# Antibody substitutions against an Asgard Sm domain

R60, an arginine in a loop just beyond a β-strand, stands out on this Sm domain-containing protein from the Asgard group. Its long aliphatic stem and charged tip offer both nonpolar and polar chemistry.

Target: MPIKALEQQLNDIVSIKLKDQRIFRGRLTRCDMYMNLTLVDAEELEEENTKAKYGQVLIRGNNILWIQIPE

Starting antibody Fv: VH: QVQLVESGGGVVQPGRSLRLSCAASGFTFSDYGMHWVRQAPGKGLEWVAVMMYDGGEKDYVDSVKGRFTISRDNSKNTLYLQMNRLRAEDTAVYYCAREELNDIGVPDVYTSDGLGVWGQGTTVTVSS VL: DIQMTQSPSSLSASVGDRVTITCRASQGIYNDLGWYQQKPGKAPKRLIYAASSLASGVPSRFSGSGSGTEFTLTISSVQPEDFVTYYCLQYLNTPYTFGGGTKVEIK

Predicted structure:
């Protein structure tokens, strides 16, 4: 995903799949050109169910498999 | 021993510049977000700026935007604050602080436990 | 920006008293709230992180509670070294913001 498209999603809910298959969903508050992300109101998901909640998570871009923006 | 030591404070006239340094030791500097926090005489604490662990993300309190620049040199384990166009209201003790990142058991995913390591501070006085 | 309203601004207590300090956030901050102690002329020291977790080396008489918008620091039995100033800090979003501080004074 181009960084400019992701910047348009700032303050929107996104879902992030990591290379180890874990999924995080939260409000995107920061991103950079290396796809390092900050999510707030973040949830770790398992089978569409919330496994854990976090106030803020920092995700390094090199571990991201894909990013899903809201429909 | 985790340690932060600030330097570069002094007395300067309004409109002048100063550069503060924060020397870090006892930890892998490049793994941590670093912050500046200041305290005017007799006043409370005010967060000033952050530079995230990879050096890509910066943010500032509104009153210093456009005048202050945070930077870091990971090869020297040093955080900097370039302060231009100083004003009397910038008079304060300036602390550097390390953001405490917590591994949550997921590679390359962290949470923050706030500002856990602080330097002793360096004093900046802006006066005519 | 998130505003932190800390109360009271000062209080008086005797050694052995229970002391309670409150911070309220202008919006929900989950548990991204820390409590800091500052002695005169010294840097702040973190007491509590994640609203209720005790930082390493901090005496167990300190405890934190709350989530969302309202948070409390409690000192269960104030000791002579505790008559100093305390701050809360929200670290959910930049700019990080401190409460206005509470000076705990000996009665």
């Amino acid at each position: 995903m181009p960084i400019k498209a992701l910047e348009q999603q700032l303050n929107d809910i996104v879902s992030i799949k990591l290379k180890d298959q874990r999924i995080f969903r939260g409000r995107l508050t920061r991103c950079d050109m290396y796809m390092n992300l900050t999510l707030v109101d973040a949830e770790e998901l398992e089978e569409e169910n919330t496994k854990a909640k976090y106030g803020q998570v920092l995700i390094r871009g090199n571990n991201i498999l894909w990013i899903q923006i809201p429909e | 021993q985790v340690q932060l030591v600030e330097s570069g404070g002094g007395v300067v006239q309004p409109g002048r510049s100063l550069r503060l340094s924060c020397a870090a030791s006892g930890f892998t500097f490049s793994d941590y977000g670093m912050h500046w926090v200041r305290q005017a005489p007799g006043k409370g604490l005010e967060w000033v700026a952050v530079m995230m662990y990879d050096g890509g993300e910066k943010d500032y309190v509104d009153s210093v935007k456009g005048r202050f620049t945070i930077s870091r040199d990971n090869s020297k384990n040093t955080l900097y604050l370039q302060m231009n166009r100083l004003r009397a209201e910038d008079t304060a003790v300036y602390y550097c602080a390390r953001e405490e990142l917590n591994d949550i058991g997921v590679p390359d995913v962290y949470t923050s436990d706030g500002l856990g390591v602080w330097g002793q501070g360096t004093t900046v006085t802006v006066s005519s | 920006d998130i505003q932190m309203t800390q109360s009271p601004s000062s209080l008086s207590a005797s050694v052995g008293d229970r002391v309670t300090i409150t911070c309220r956030a202008s919006q929900g901050i989950y548990n991204d709230l820390g409590w800091y102690q500052q002695k005169p002329g010294k840097a702040p020291k973190r007491l509590i992180y994640a609203a209720s977790s005790l930082a390493s080396g901090v005496p167990s008489r300190f405890s934190g509670s709350g989530s969302g918008t309202e948070f409390t620091l409690t000192i269960s039995s104030v000791q002579p070294e505790d008559f100093v100033t305390y701050y809360c800090l929200q670290y959910l979003n930049t700019p990080y913001t401190f409460g206005g501080g509470t000076k705990v004074e000996i009665k």

HC and LC mark the antibody's heavy and light chains, each numbered sequentially rather than by an antibody scheme. All structures and binding outcomes here are computational estimates, and none has been measured. Each candidate is built on and compared with the incumbent, the best design so far. The first incumbent is the starting Fv, which has no reliably modelled binding position.

## HC Y53F

Computed binding goes up sharply. The antibody now settles into a defined position, with HC F53 in CDR-H2 resting against target N36, L58 and R60. Only a hydroxyl has been removed, which suggests that this patch suits a ring with no polar tip to bury. The candidate becomes the incumbent.

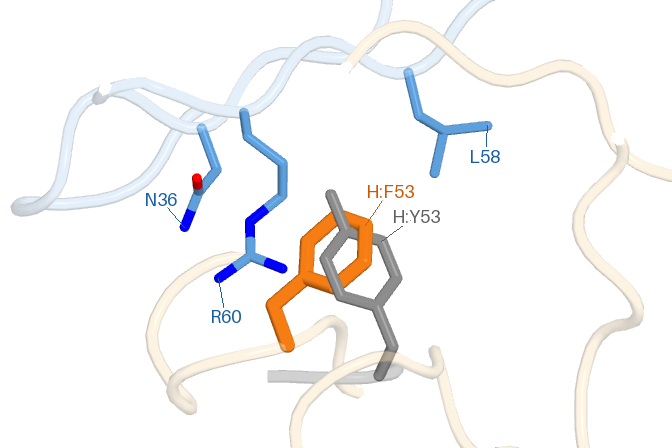
HC Y53F near target N36, L58 and R60, with the old side chain gray, the new one orange and target residues blue. Here and below, any dashes link polar atoms that lie close in one sampled model; some don't hold up in repeat predictions, and the text doesn't count them.

## HC F53Q

Computed binding goes down steeply. Glutamine gives up target N36 and L58 and only grazes R60, while HC E57 loses its hold on target D32 and T38. A flexible amide seems a poor substitute for the flat, nonpolar ring, so phenylalanine stays.

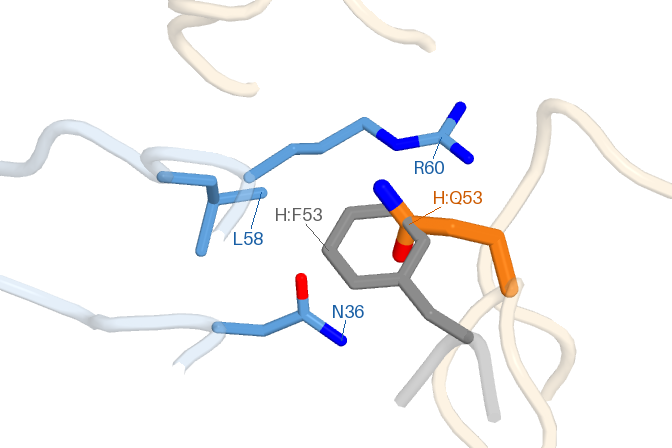
HC F53Q with target N36, L58 and R60.

## HC V109P

This CDR-H3 substitution brings a large drop in computed binding. Proline keeps valine's contacts with target F24, V57 and I59 and adds L18. Elsewhere, the loop gains hydrogen bonds to target R22, but HC E57 loses its salt bridge with target R30. Proline's constrained backbone may shift the fit of the whole antibody.

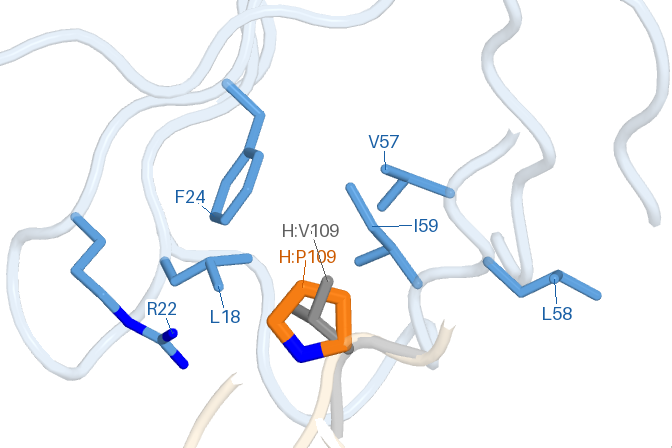
HC V109P among target L18, F24, V57 and I59.

## HC D108I

Computed binding falls a long way. Isoleucine preserves the backbone hydrogen bond with target R60 and the contact with N63, but trades packing against R60 for L18. HC I104 and V106 both leave target F24. Aspartate may suit the positive surroundings of R60 and help hold CDR-H3 in shape.

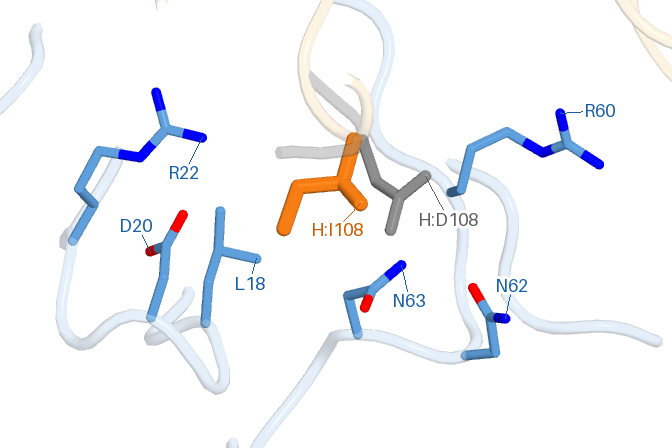
HC D108I with target L18, R60 and N63.

## LC L92M

Computed binding goes up. In CDR-L3, methionine lies against target G55 as leucine did, though the backbone hydrogen bond to target Q56 disappears. LC Y30 gains contact with target Y54, so the unbranched side chain may let its neighbours settle more closely. LC M92 joins HC F53 in the incumbent.

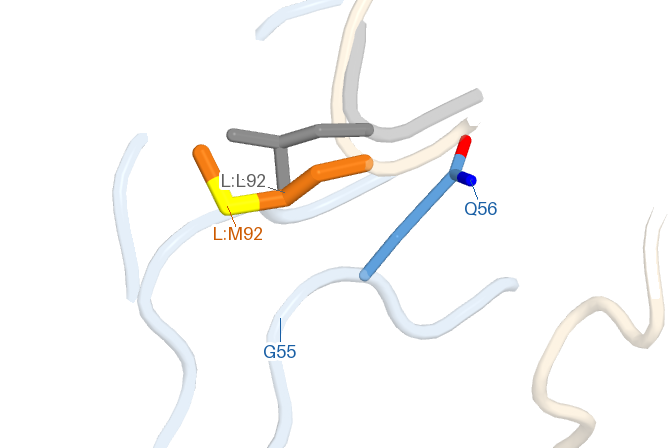
LC L92M beside target G55 and Q56.

## HC V109I

With isoleucine here, computed binding goes down. The larger side chain retains target F24 and I59 and reaches L18, but HC V106 loses F24, and HC E57 comes close to the like-charged target D32. As with proline, reaching L18 brings no net benefit, and valine appears to be the better fit.

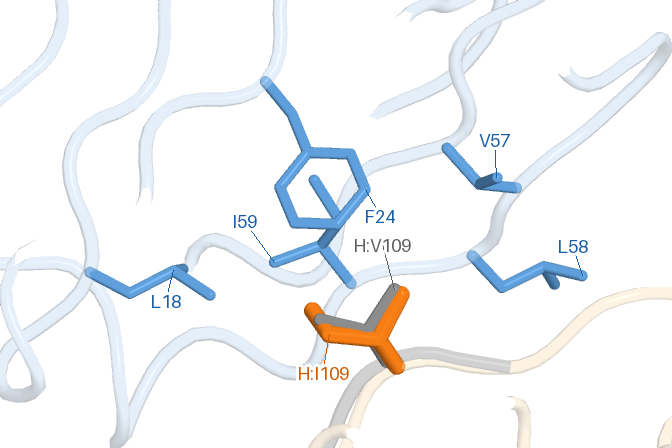
HC V109I among target L18, F24 and I59.

## LC Y30S

The candidate shows lower computed binding. Tyrosine in CDR-L1 hydrogen-bonds to target D41 and lies against D41, Y54 and G55, whereas serine merely brushes G55. Both have a hydroxyl, so the loss probably reflects the ring's surface and reach. A new contact between LC M92 and target V40 does not compensate.

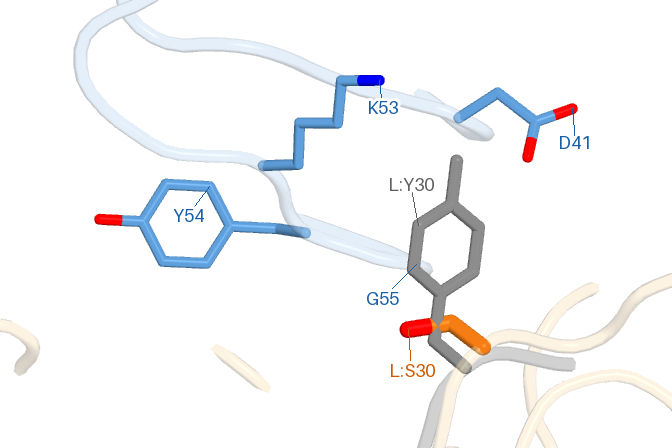
LC Y30S with target D41, Y54 and G55.

## HC E57N and LC M92L

Computed binding is essentially unchanged. In CDR-H2, asparagine replaces the salt bridge to target R30 with a hydrogen bond and also bonds to target D32, N36 and T38. LC L92 regains its backbone bond to target Q56, while LC Y30 loses target Y54. Since leucine fared worse than methionine earlier, asparagine may be offsetting that cost, a hint that the salt bridge is dispensable. Neither substitution is carried forward.

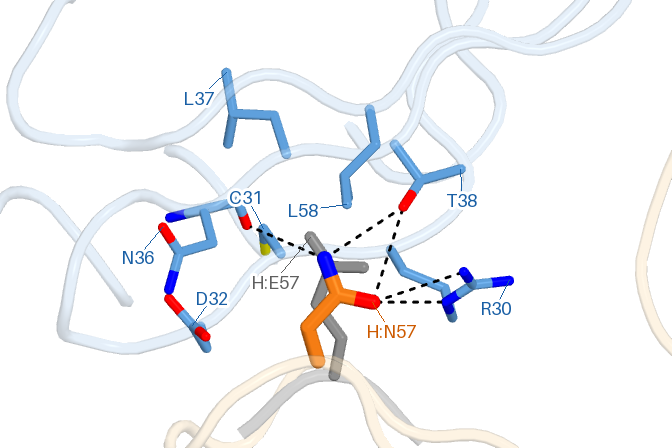
HC E57N with target R30, D32, N36 and T38.

## HC L101I and LC D32S

Together these send computed binding far down. HC L101 in CDR-H3 only skims target L58, and isoleucine makes no lasting contact. In CDR-L1, both aspartate and serine sit at the fringe of target G55 and Q56. Elsewhere, LC Y30 loses target D41 and HC E57 loses a hydrogen bond to target T38. The slight direct contacts do not explain so large a fall, and neither substitution can be singled out.

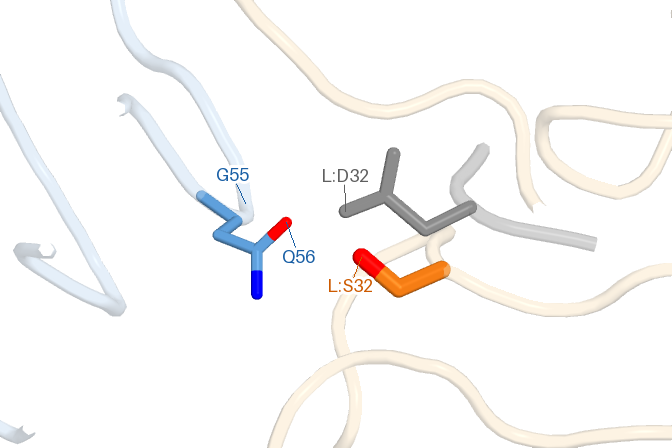
LC D32S beside target G55 and Q56.

## HC Y110L and LC Y30D

Computed binding goes down drastically, and the model can no longer place the antibody reliably. In the incumbent, HC Y110 in CDR-H3 pairs backbone to backbone with target L58 and leans on R60. The candidate removes both tyrosine rings and could put a negative charge beside target D41. Either substitution, or both, may be responsible.

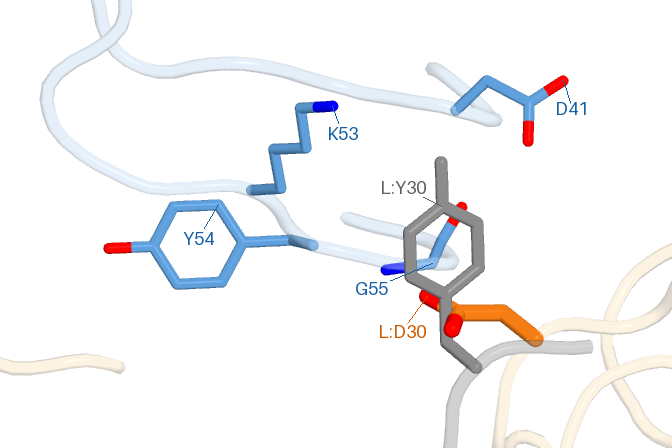
LC Y30D with target D41, Y54 and G55.

## HC Y110M

Methionine lowers computed binding. It retains the backbone bond with target L58 and the packing against R60, and HC G55 even gains a backbone bond with target M33. The contacts do not account for the decline, though a rigid ring may cover arginine better than a flexible chain does.

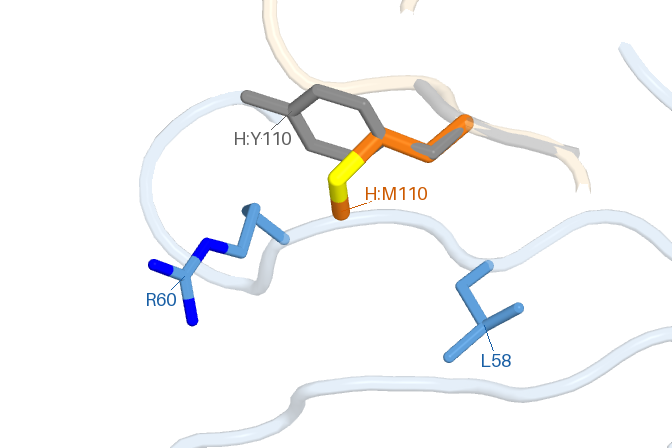
HC Y110M with target L58 and R60.

## HC I104V and HC S112K

There is a large fall in computed binding with this CDR-H3 pair. The shorter valine keeps target Y54 but loses F24. Lysine, replacing a serine that hardly meets target Q56, hydrogen-bonds to it and reaches L58. Meanwhile HC M52 loses target L58 and LC Y30 loses target Y54. Lost hydrophobic packing may outweigh the new contacts, but the two effects cannot be separated.

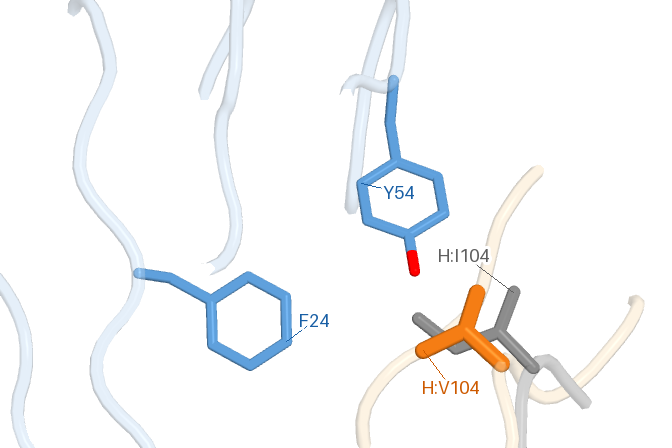
HC I104V with target F24 and Y54.

## HC E99W and HC I104L

Computed binding drops heavily, leaving no dependable model of the complex. HC E99 has only a marginal contact with target Q56, but tryptophan adds considerable bulk at the base of CDR-H3. Leucine changes the branching of the side chain that spans target F24 and Y54. Crowding or altered shape could each be the cause.

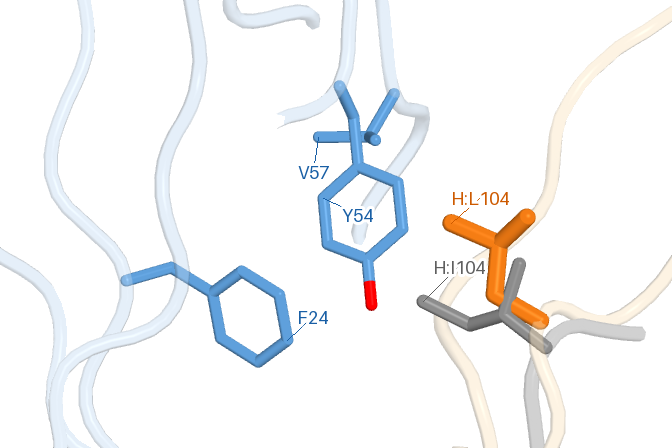
HC I104L with target F24, Y54 and V57.

## HC E57I and LC Y91L

This pair takes computed binding up. Isoleucine gives up glutamate's salt bridge and hydrogen bonds, yet still covers target R30, C31 and D32 and adds N36. Removing a negative charge near target D32 may help, which would also fit the asparagine result. In CDR-L3, LC L91 keeps tyrosine's backbone bond to target Q56. HC V109 gains target V57, and HC Y110 gains packing against target L58 as HC M52 loses it. The credit belongs to the pair, and both enter the incumbent.

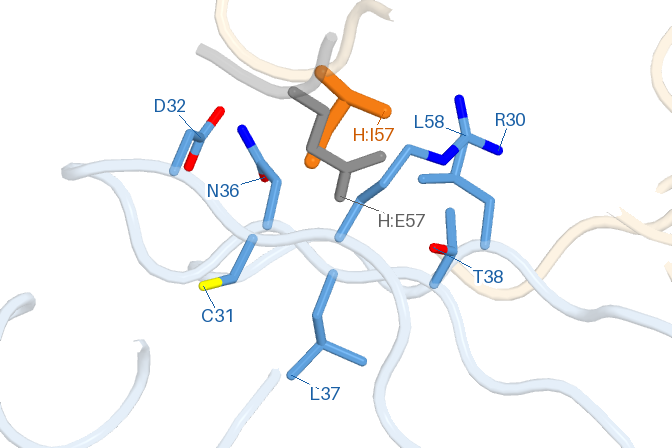
HC E57I with target R30, C31, D32 and N36.

## HC Y110A and LC L91K

Computed binding goes down by a wide margin. Both positions keep their backbone bonds, to target L58 and Q56 respectively. Alanine, however, loses the ring's packing against target L58 and R60, and HC V109 leaves target V57. The missing ring is a plausible cause, although lysine's added charge may contribute.

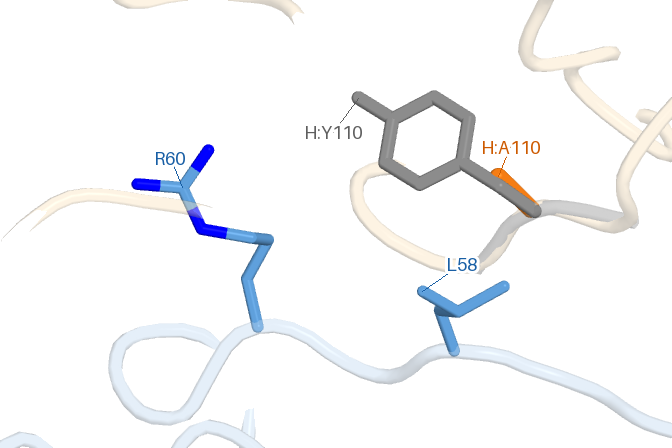
HC Y110A with target L58 and R60.

## LC D32N

The change from acid to amide brings computed binding down. In this incumbent, LC D32 hydrogen-bonds to the backbone of target Q56, whereas asparagine makes only glancing contact with target G55 and Q56. HC T111 also loses target Y54. The carboxylate is probably the stronger hydrogen-bond acceptor here.

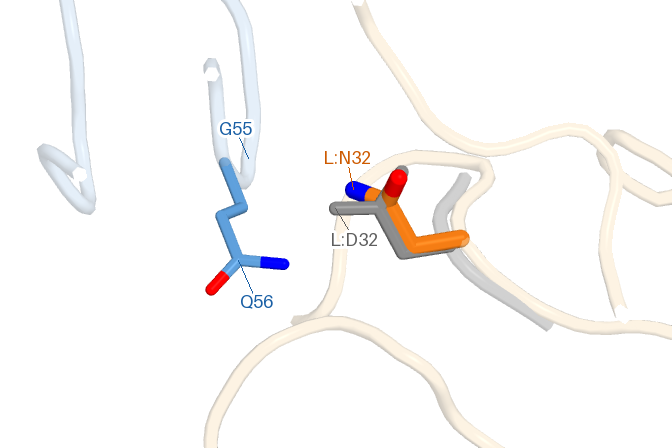
LC D32N beside target G55 and Q56.

## HC Y110K

Computed binding declines sharply. The backbone bond with target L58 survives, but packing against L58 and R60 is gone, and HC V106 loses target R22 and F24. Lysine lacks the ring and may be repelled by target R60. With methionine also falling short, the results suggest that backbone pairing alone is insufficient.

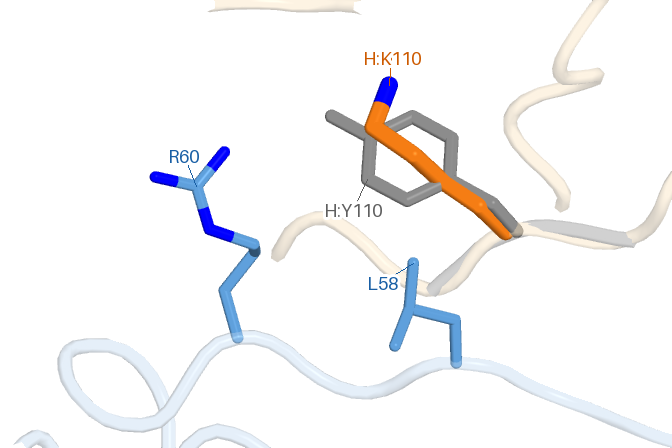
HC Y110K with target L58 and R60.

## What this target wants from a binder

The best design carries HC Y53F, HC E57I, LC Y91L and LC L92M. Its interface is confidently modelled, and its computed binding is far above that of the starting Fv.

Final Fv: VH: QVQLVESGGGVVQPGRSLRLSCAASGFTFSDYGMHWVRQAPGKGLEWVAVMMFDGGIKDYVDSVKGRFTISRDNSKNTLYLQMNRLRAEDTAVYYCAREELNDIGVPDVYTSDGLGVWGQGTTVTVSS VL: DIQMTQSPSSLSASVGDRVTITCRASQGIYNDLGWYQQKPGKAPKRLIYAASSLASGVPSRFSGSGSGTEFTLTISSVQPEDFVTYYCLQLMNTPYTFGGGTKVEIK

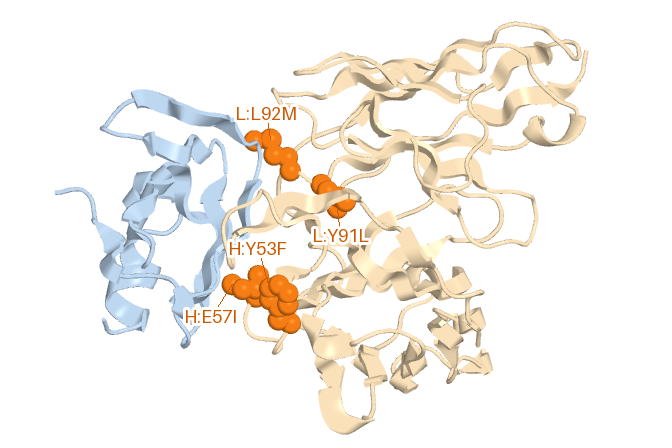
The final complex, with the target pale blue, the antibody pale orange and side chains changed from the start as orange spheres.

The predictions favor a CDR-H3 that pairs with the target's backbone, through HC D108 at R60 and HC Y110 at L58. Aspartate is preferred at HC 108, and aromatic rings at HC 110 and HC 53, with no hydroxyl on the latter. HC I104, V106 and V109 gather around target F24, and compact valine fares best among the residues tried at HC 109. HC 57 accepts an uncharged side chain over target R30 to D32, with isoleucine favored in combination with LC L91.

On the light chain, the models favor tyrosine at LC 30 for target D41 and Y54, aspartate at LC 32 for the target Q56 backbone, and methionine at LC 92 against target G55. They argue against polar groups at HC 53, removing the rings at HC 110 or LC 30, and proline or extra bulk at HC 109. A new contact deserves caution whenever it comes at the cost of packing around target F24, Y54, L58 or R60.